# Mutating an antibody against a Campylobacter beta-lactamase

The starting design is an antibody Fv, a pair of heavy-chain and light-chain variable domains, set against a largely helical site on a Campylobacter beta-lactamase.

Target sequence, possibly a single domain: MRAVSRGEWANAVQYFTAACYNYNDNEAGSCKELGVIYEYGKGGAGPQRVKKNDALSKQAYAQCCKKSGGLMRECCKKVGK

Starting design: VH: QVQLLESGAVLARPGTSVKISCKASGFTFTGDITHWVKQRPGQGLEWIGGNDEVLGEKMYDPKFQGRVTITADTSTSTVFMELSSLRSEDTAVYYCARGTPGGILYWGQGTLVTVSS VL: DIQMTQSPSSLSASVGDRVTITCKASQDISYLLSWYQQKPEKAPKSLIYYTNILADGVPSRFSGSGSGTDYTLTISSLQPEDFATYYCLQLDEEPATFGGGTKVEIK

Predicted structure:
């Protein structure tokens, strides 16, 4: 998704949310990206700001771990697996 | 597609308890959040609480936390809400709902609970 | 608790009109705002989640926008079947909270 490379963080979150919570596939990478964005917050005070959100980060990493079948260890470690 | 089927209407006395079931059928959302939503006659929607099956966490509005218990049975795709110490203001339709962290996607048909004095 | 102020509380409009409903949160809810339609004696129906993602099967005349504290549901060309009450919901902080609702009446 090109929005991250251009610093369009709010747009990136919209795309990653749609992809991560698409239950018709096992694509986990969008969930990982979403987890990272919420873990740290992105975009400072700008119009594309996404505030840090530990609960949403944890949920995204948990979905990443689940969709990857446990194979994305960086995601699973974030939720104690 | 996913369907949420709630248990039938209840007529209850004050001071008793009610337990409502919500069964998901069709496609299973094992990573979803289940919500419970109250609607009194002629009034708006009120969030009661929920169950995050991915994190194994339960959530409650503090106004209900002492009287509401949410449980789940993942082997039957069923979530339950028990409301104790019933009062007349608990007369309402109770919806189960399921969704993502960004919003609810599916709604049950609602369970009418009538508390008669 | 996050207070959701939904306006207007009711409106009347003609078929074909553009309708705008707003929700204002008491604090930044970071796009975690969704919209629901409810017809009399029926369960709510999901329209939009995460500010602007259209739920499956929802007509493209429905759209959502907003950021921070201010969010909008737009119906670009009102249809007779759009007679309903509309609610917003924030999911940023527990407890989740609904707006008070907007009753849309069609002339």

Numbering runs sequentially along each chain rather than following an antibody scheme. The heavy chain covers target Tyr21, Tyr23 and the helix from Leu56 to Lys66. The light chain lies along the helix from target Ala10 to Ala18 and reaches the loop around Lys51.

Every structure and binding effect here is computed, not measured. Each step mutates the best design so far and is compared with it.

## Step 1: heavy-chain Asp52Leu + Leu55Pro

What's the binding verdict on this pair?

Result: Unfavorable, with weaker binding predicted. In CDR-H2, Asp52 grazes target Gln59, while Leu55 rests against Lys58 and Gln59. The variant has no reliable pose, so its contacts are unknown. Proline may distort the loop, and leucine removes a polar group beside Gln59. Both mutations are dropped.

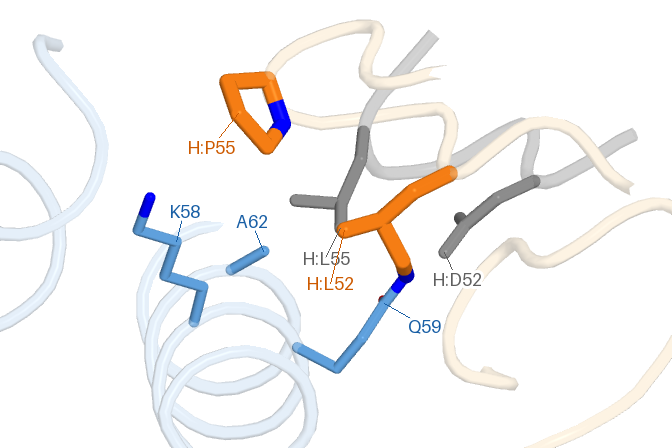
Heavy-chain Asp52Leu + Leu55Pro near target Lys58, Gln59 and Ala62, with old side chains gray, new ones orange and target residues blue. Here and below, any dashes link polar atoms that lie close in one sampled model; the description keeps to bonds found in a majority of the models.

## Step 2: heavy-chain Asp32Asn + light-chain Ser30Leu

Do these mutations hurt binding?

Result: Yes, predicted binding suffers. Asp32 in CDR-H1 touches and hydrogen-bonds to target Tyr23, and Ser30 in CDR-L1 sits against target Lys51. The variant cannot be placed with confidence. Asparagine may accept that hydrogen bond less well, or leucine may crowd the lysine. Neither is kept.

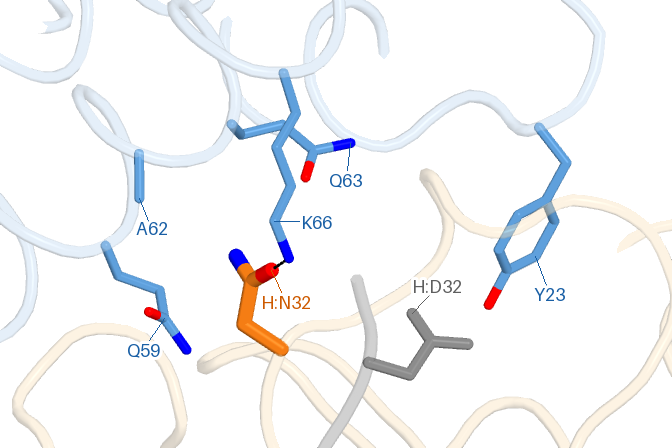
Heavy-chain Asp32Asn with target Tyr23, Gln59 and nearby residues.

## Step 3: light-chain Ile29Phe + Leu32Arg

What happens to binding in this variant?

Result: It is predicted to go down. Within CDR-L1, Ile29 makes no lasting target contact, while Leu32 meets target Leu56. No dependable pose emerges. Arginine brings charge to a hydrophobic contact near target lysines, and phenylalanine could disturb the loop. The starting design stays.

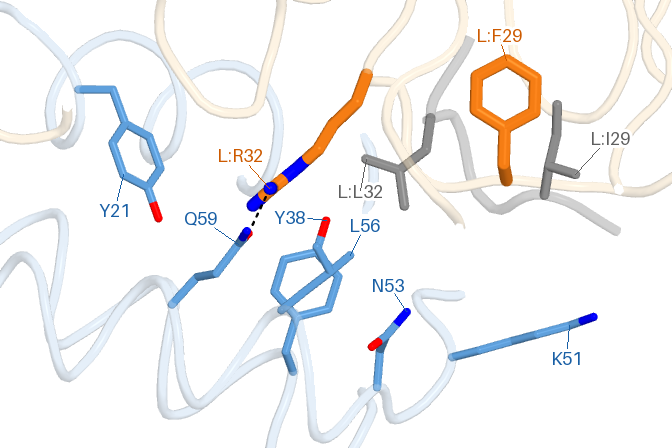
Light-chain Ile29Phe + Leu32Arg near target Tyr38, Lys51 and Leu56.

## Step 4: heavy-chain Pro101Ile + light-chain Tyr31Leu

Is this combination harmful or helpful?

Result: Harmful, by prediction. Pro101 in CDR-H3 nestles among target Tyr21, Leu56 and Gln59, and Tyr31 in CDR-L1 covers target Ala10. The variant's placement is uncertain. Both replacements are hydrophobic, which suggests that the shape or rigidity of a lost ring matters. Both are discarded.

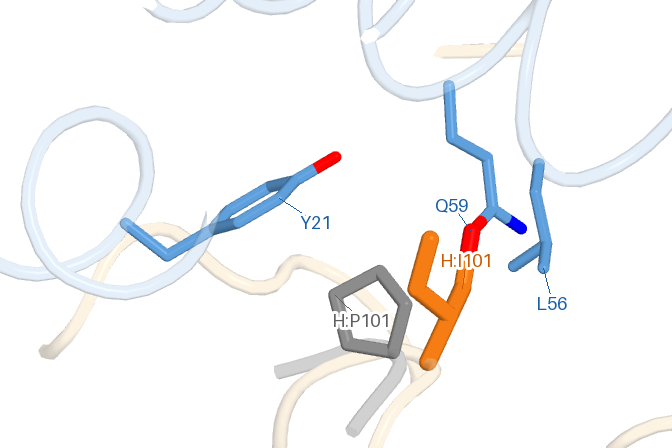
Heavy-chain Pro101Ile beside target Tyr21, Leu56 and Gln59.

## Step 5: heavy-chain Val54Leu + light-chain Ile53Arg

What's the verdict on binding here?

Result: Favorable, with stronger binding predicted. In CDR-H2, Val54 touches only target Ala62, whereas the longer leucine also reaches Gln63 and Lys66. In CDR-L2, Ile53 lies against target Ala18, but arginine merely brushes Gln14 and Ala18. Light-chain Tyr50 also loses its hydrogen bond to target Tyr38.

Leucine's wider coverage is a plausible source of the gain, though the pair cannot be separated. Both mutations carry forward.

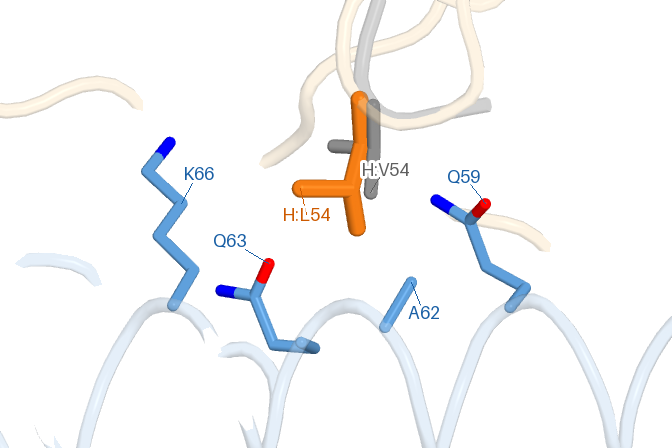
Heavy-chain Val54Leu with target Ala62, Gln63 and Lys66.

## Step 6: heavy-chain Leu55Tyr + light-chain Asp28Leu

Does this pair hurt binding?

Result: Yes, predicted binding suffers badly. In the best design so far, Leu55 contacts target Lys58 and Ala62. Asp28 in CDR-L1 forms a salt bridge with target Arg49 and a backbone hydrogen bond to Lys51. The variant finds no convincing pose. Tyrosine may fit the helix poorly, and leucine cannot pair with a charge. Neither is kept.

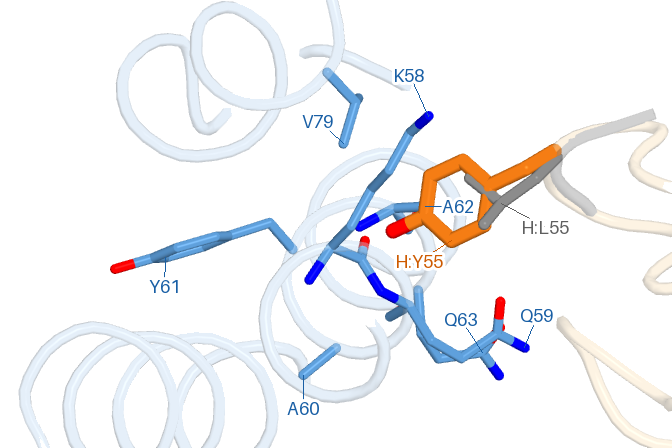
Heavy-chain Leu55Tyr, overlaid on the earlier pose, near target Lys58, Gln59 and Ala62.

## Step 7: light-chain Leu32Tyr + Asp92Asn

What happens to binding with these mutations?

Result: It is predicted to fall sharply. Leu32 sits against target Leu56, while Asp92 in CDR-L3 makes a salt bridge to target Lys51 and a hydrogen bond to Asn53. The new arrangement is unresolved. Tyrosine may crowd Leu56, and asparagine gives up the charge without adding surface. Both are dropped.

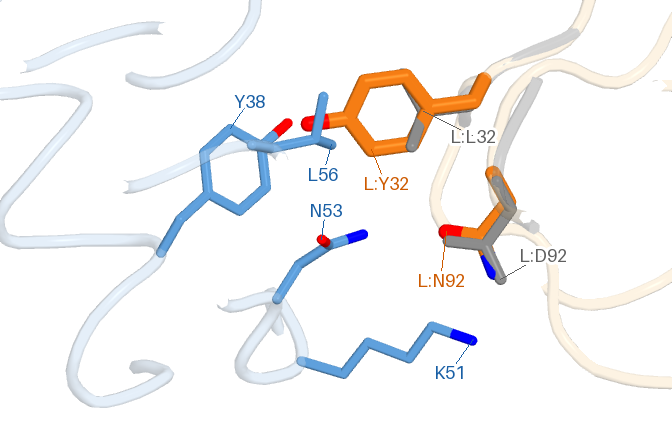
Light-chain Leu32Tyr + Asp92Asn, overlaid on the earlier pose, with target Tyr38, Lys51, Asn53 and Leu56.

## Step 8: heavy-chain Leu54Val + light-chain Asp92Glu

Are these mutations harmful or helpful?

Result: Harmful, the prediction says. Back at valine, position 54 keeps target Ala62 but loses Gln63 and Lys66. Glu92 hydrogen-bonds to target Asn53 yet misses the Lys51 salt bridge, so keeping a charge does not guarantee keeping its partner. Heavy-chain Pro101 also slips off target Gln59, and light-chain Ser30 off Lys51. Either mutation could be responsible, and neither stays.

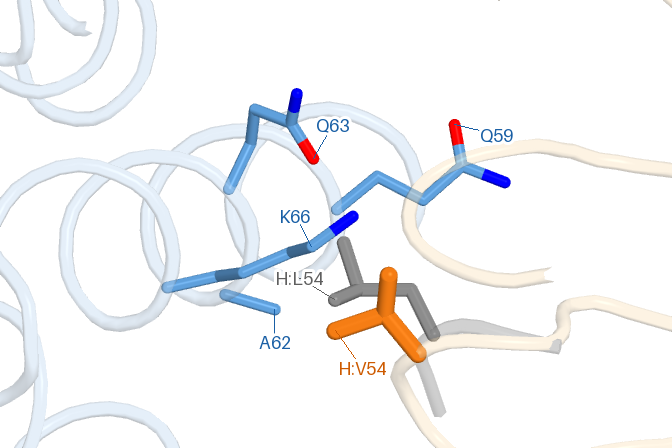
Heavy-chain Leu54Val with target Ala62, Gln63 and Lys66.

## Step 9: heavy-chain Thr100Asn

What's the binding verdict on Thr100Asn?

Result: Indifferent, with no real change predicted. This CDR-H3 position leans on target Tyr21 as either threonine or asparagine, suggesting that threonine's exact shape is not required. Light-chain Arg53 settles against target Gln14, without clear benefit. Threonine stays.

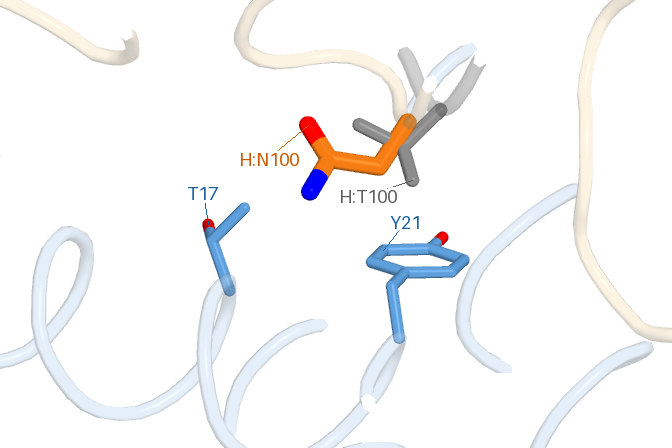
Heavy-chain Thr100Asn near target Thr17 and Tyr21.

## Step 10: heavy-chain Gly102Ala + Gly103Glu

Does replacing these glycines hurt binding?

Result: No, it is predicted to help greatly. Neither CDR-H3 glycine contacts the target consistently. Afterward, Ala102 just grazes target Thr17, and Glu103 has no steady partner. Elsewhere, light-chain Arg53 gains contact with target Gln14, light-chain Asp92 adds a backbone hydrogen bond to Asn53, and heavy-chain Pro101 loses Leu56.

These shifts hardly explain so large a gain. Replacing flexible glycines may steady the loop, or glutamate may suit the positively charged target. Both mutations carry forward.

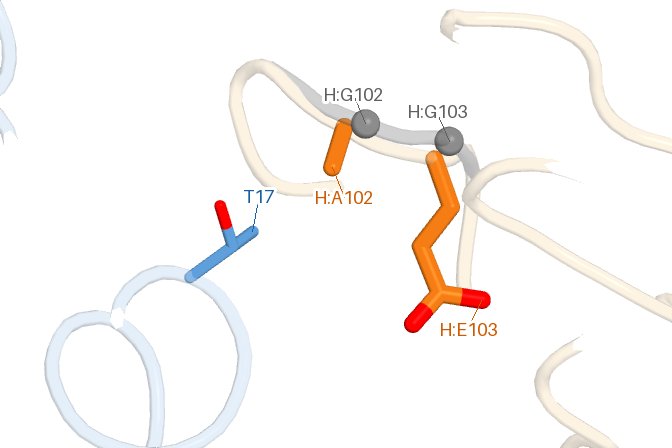
Heavy-chain Gly102Ala + Gly103Glu near target Thr17.

## Step 11: heavy-chain Thr30Val + light-chain Leu32Trp

What happens to binding in this variant?

Result: It is predicted to drop steeply. Thr30 in CDR-H1 now only skims target Tyr23, while Leu32 still meets target Leu56. No trustworthy pose results. Valine removes a hydroxyl, but tryptophan is the more drastic change. Like arginine and tyrosine, it may be too large here, though none is tested alone. The pair is discarded.

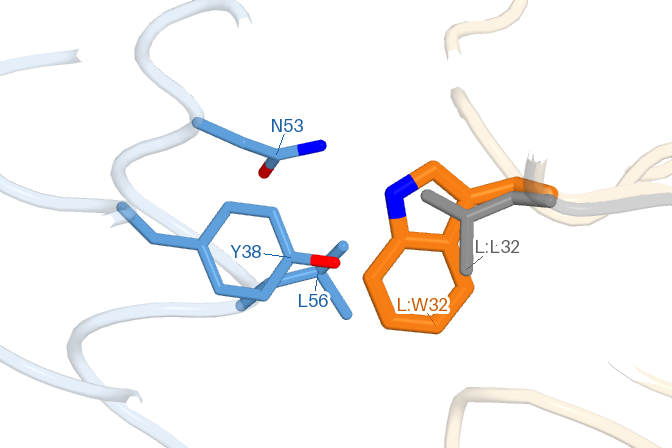
Light-chain Leu32Trp, overlaid on the earlier pose, near target Tyr38, Asn53 and Leu56.

## Step 12: heavy-chain Leu55Ser + light-chain Asp28Gly

Is this pair harmful or helpful?

Result: Very harmful, as modelled. Leu55 spans target Lys58, Gln59 and Ala62, and Asp28 still engages target Arg49 and Lys51. The variant has no well-defined position on the target. Serine offers little hydrophobic surface, while glycine removes a charge and may loosen CDR-L1. Neither is kept.

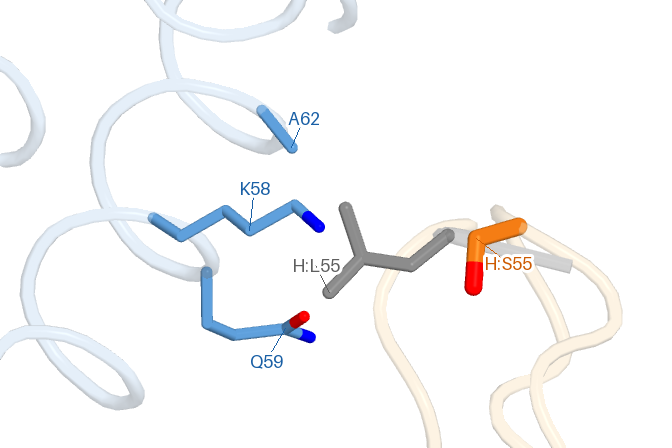
Heavy-chain Leu55Ser, overlaid on the earlier pose, beside target Lys58, Gln59 and Ala62.

## Step 13: light-chain Ile29Lys + Tyr49Glu

What's the verdict on binding for these mutations?

Result: Strongly unfavorable, with much weaker binding predicted. Ile29 only brushes target Lys51, and the framework residue Tyr49 only brushes target Ala18. The variant's pose is unreliable, and such faint contacts don't explain the loss. These side chains may support the antibody's own loops, a role that charged replacements would fill poorly. Both mutations are dropped.

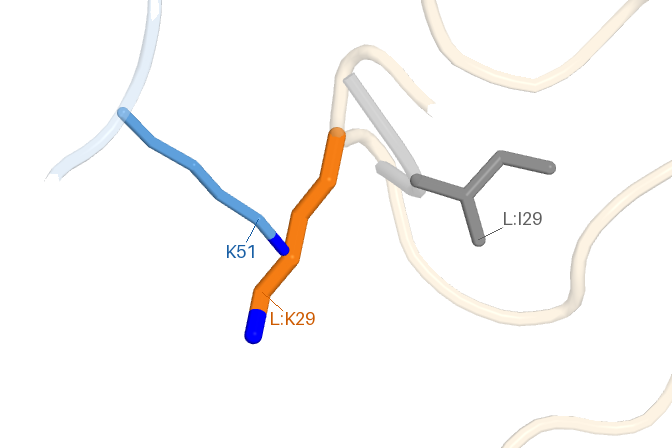
Light-chain Ile29Lys, overlaid on the earlier pose, near target Lys51.

## Step 14: light-chain Asp92Trp

Does Asp92Trp hurt binding?

Result: No, it is predicted to help. Asp92 has a salt bridge to target Lys51, plus side-chain and backbone hydrogen bonds to Asn53. Tryptophan keeps only the backbone bond but spreads across target Tyr38, Lys51, Asn53 and Leu56. Light-chain Asp28 now simply rests on Lys51, losing its bonds to that residue and Arg49.

This mutation acts alone, so it earns the credit. Its broad ring apparently buries enough surface to outweigh the lost polar contacts, something asparagine and glutamate cannot offer. It carries forward.

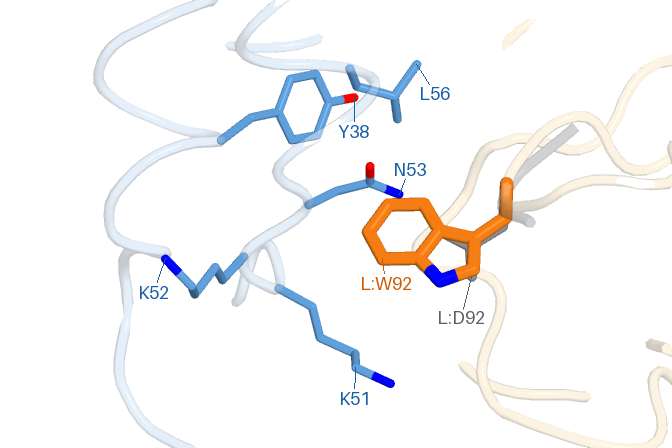
Light-chain Asp92Trp among target Tyr38, Lys51, Asn53 and Leu56.

## Step 15: heavy-chain Thr100Ile

What happens to binding in the Thr100Ile variant?

Result: It is predicted to stay put. Isoleucine contacts target Tyr21 just as threonine does, so extra hydrophobicity seems to buy little. Heavy-chain Leu54 loses target Ala62 and Lys66, and Leu55 loses Ala62, with no clear net effect. Threonine stays.

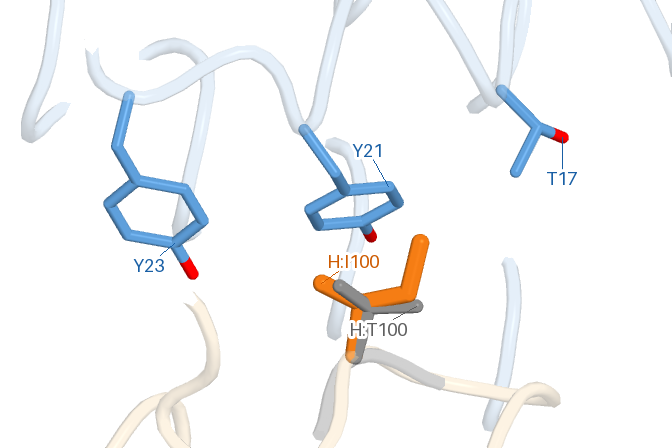
Heavy-chain Thr100Ile near target Thr17, Tyr21 and Tyr23.

## The final design

The best design overall comes from step 14. It carries heavy-chain Val54Leu + Gly102Ala + Gly103Glu and light-chain Ile53Arg + Asp92Trp. Its interface is modelled with confidence, and it is predicted to bind far better than the start.

Final sequences: VH: QVQLLESGAVLARPGTSVKISCKASGFTFTGDITHWVKQRPGQGLEWIGGNDELLGEKMYDPKFQGRVTITADTSTSTVFMELSSLRSEDTAVYYCARGTPAEILYWGQGTLVTVSS VL: DIQMTQSPSSLSASVGDRVTITCKASQDISYLLSWYQQKPEKAPKSLIYYTNRLADGVPSRFSGSGSGTDYTLTISSLQPEDFATYYCLQLWEEPATFGGGTKVEIK

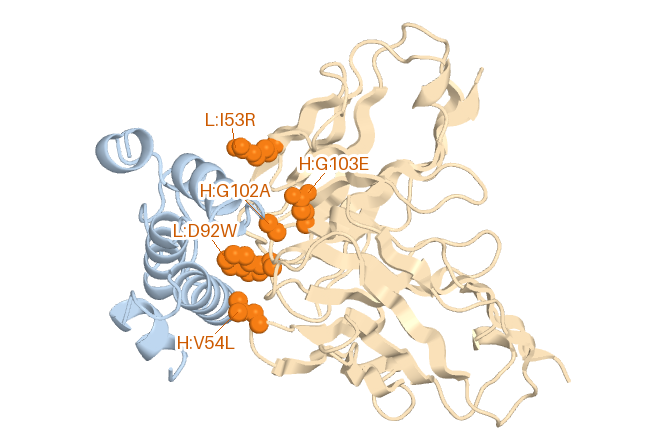
The final complex, with the target pale blue, the binder pale orange and side chains that differ from the start as orange spheres.

## What this target wants

On the heavy chain, the predictions favor leucines at 54 and 55 along the target helix from Lys58 to Lys66, flanked by Asp52 hydrogen-bonding to Gln59 and Glu57 pairing with Lys58. Asp32 and Leu105 engage target Tyr23, and Pro101 sits against Tyr21 and Gln59. Position 100 tolerates threonine, asparagine or isoleucine, while Ala102 and Glu103 together are strongly preferred to glycines.

On the light chain, they favor a large aromatic, Trp92, over target Tyr38, Lys51, Asn53 and Leu56, with a modest hydrophobic side chain, Leu32, also on Leu56. Asp28, Ser30 and Tyr31 hold the target loop at Pro47 and Lys51. Tyr31, Tyr50, Asn52 and Arg53 line the target helix from Ala10 to Ala18.

The predictions discourage larger residues at light-chain 32, replacing heavy-chain Leu55 or Pro101, and disturbing light-chain Asp28, Ile29 or Tyr49. Those warnings all come from paired mutations, so the blame on any single position remains an inference.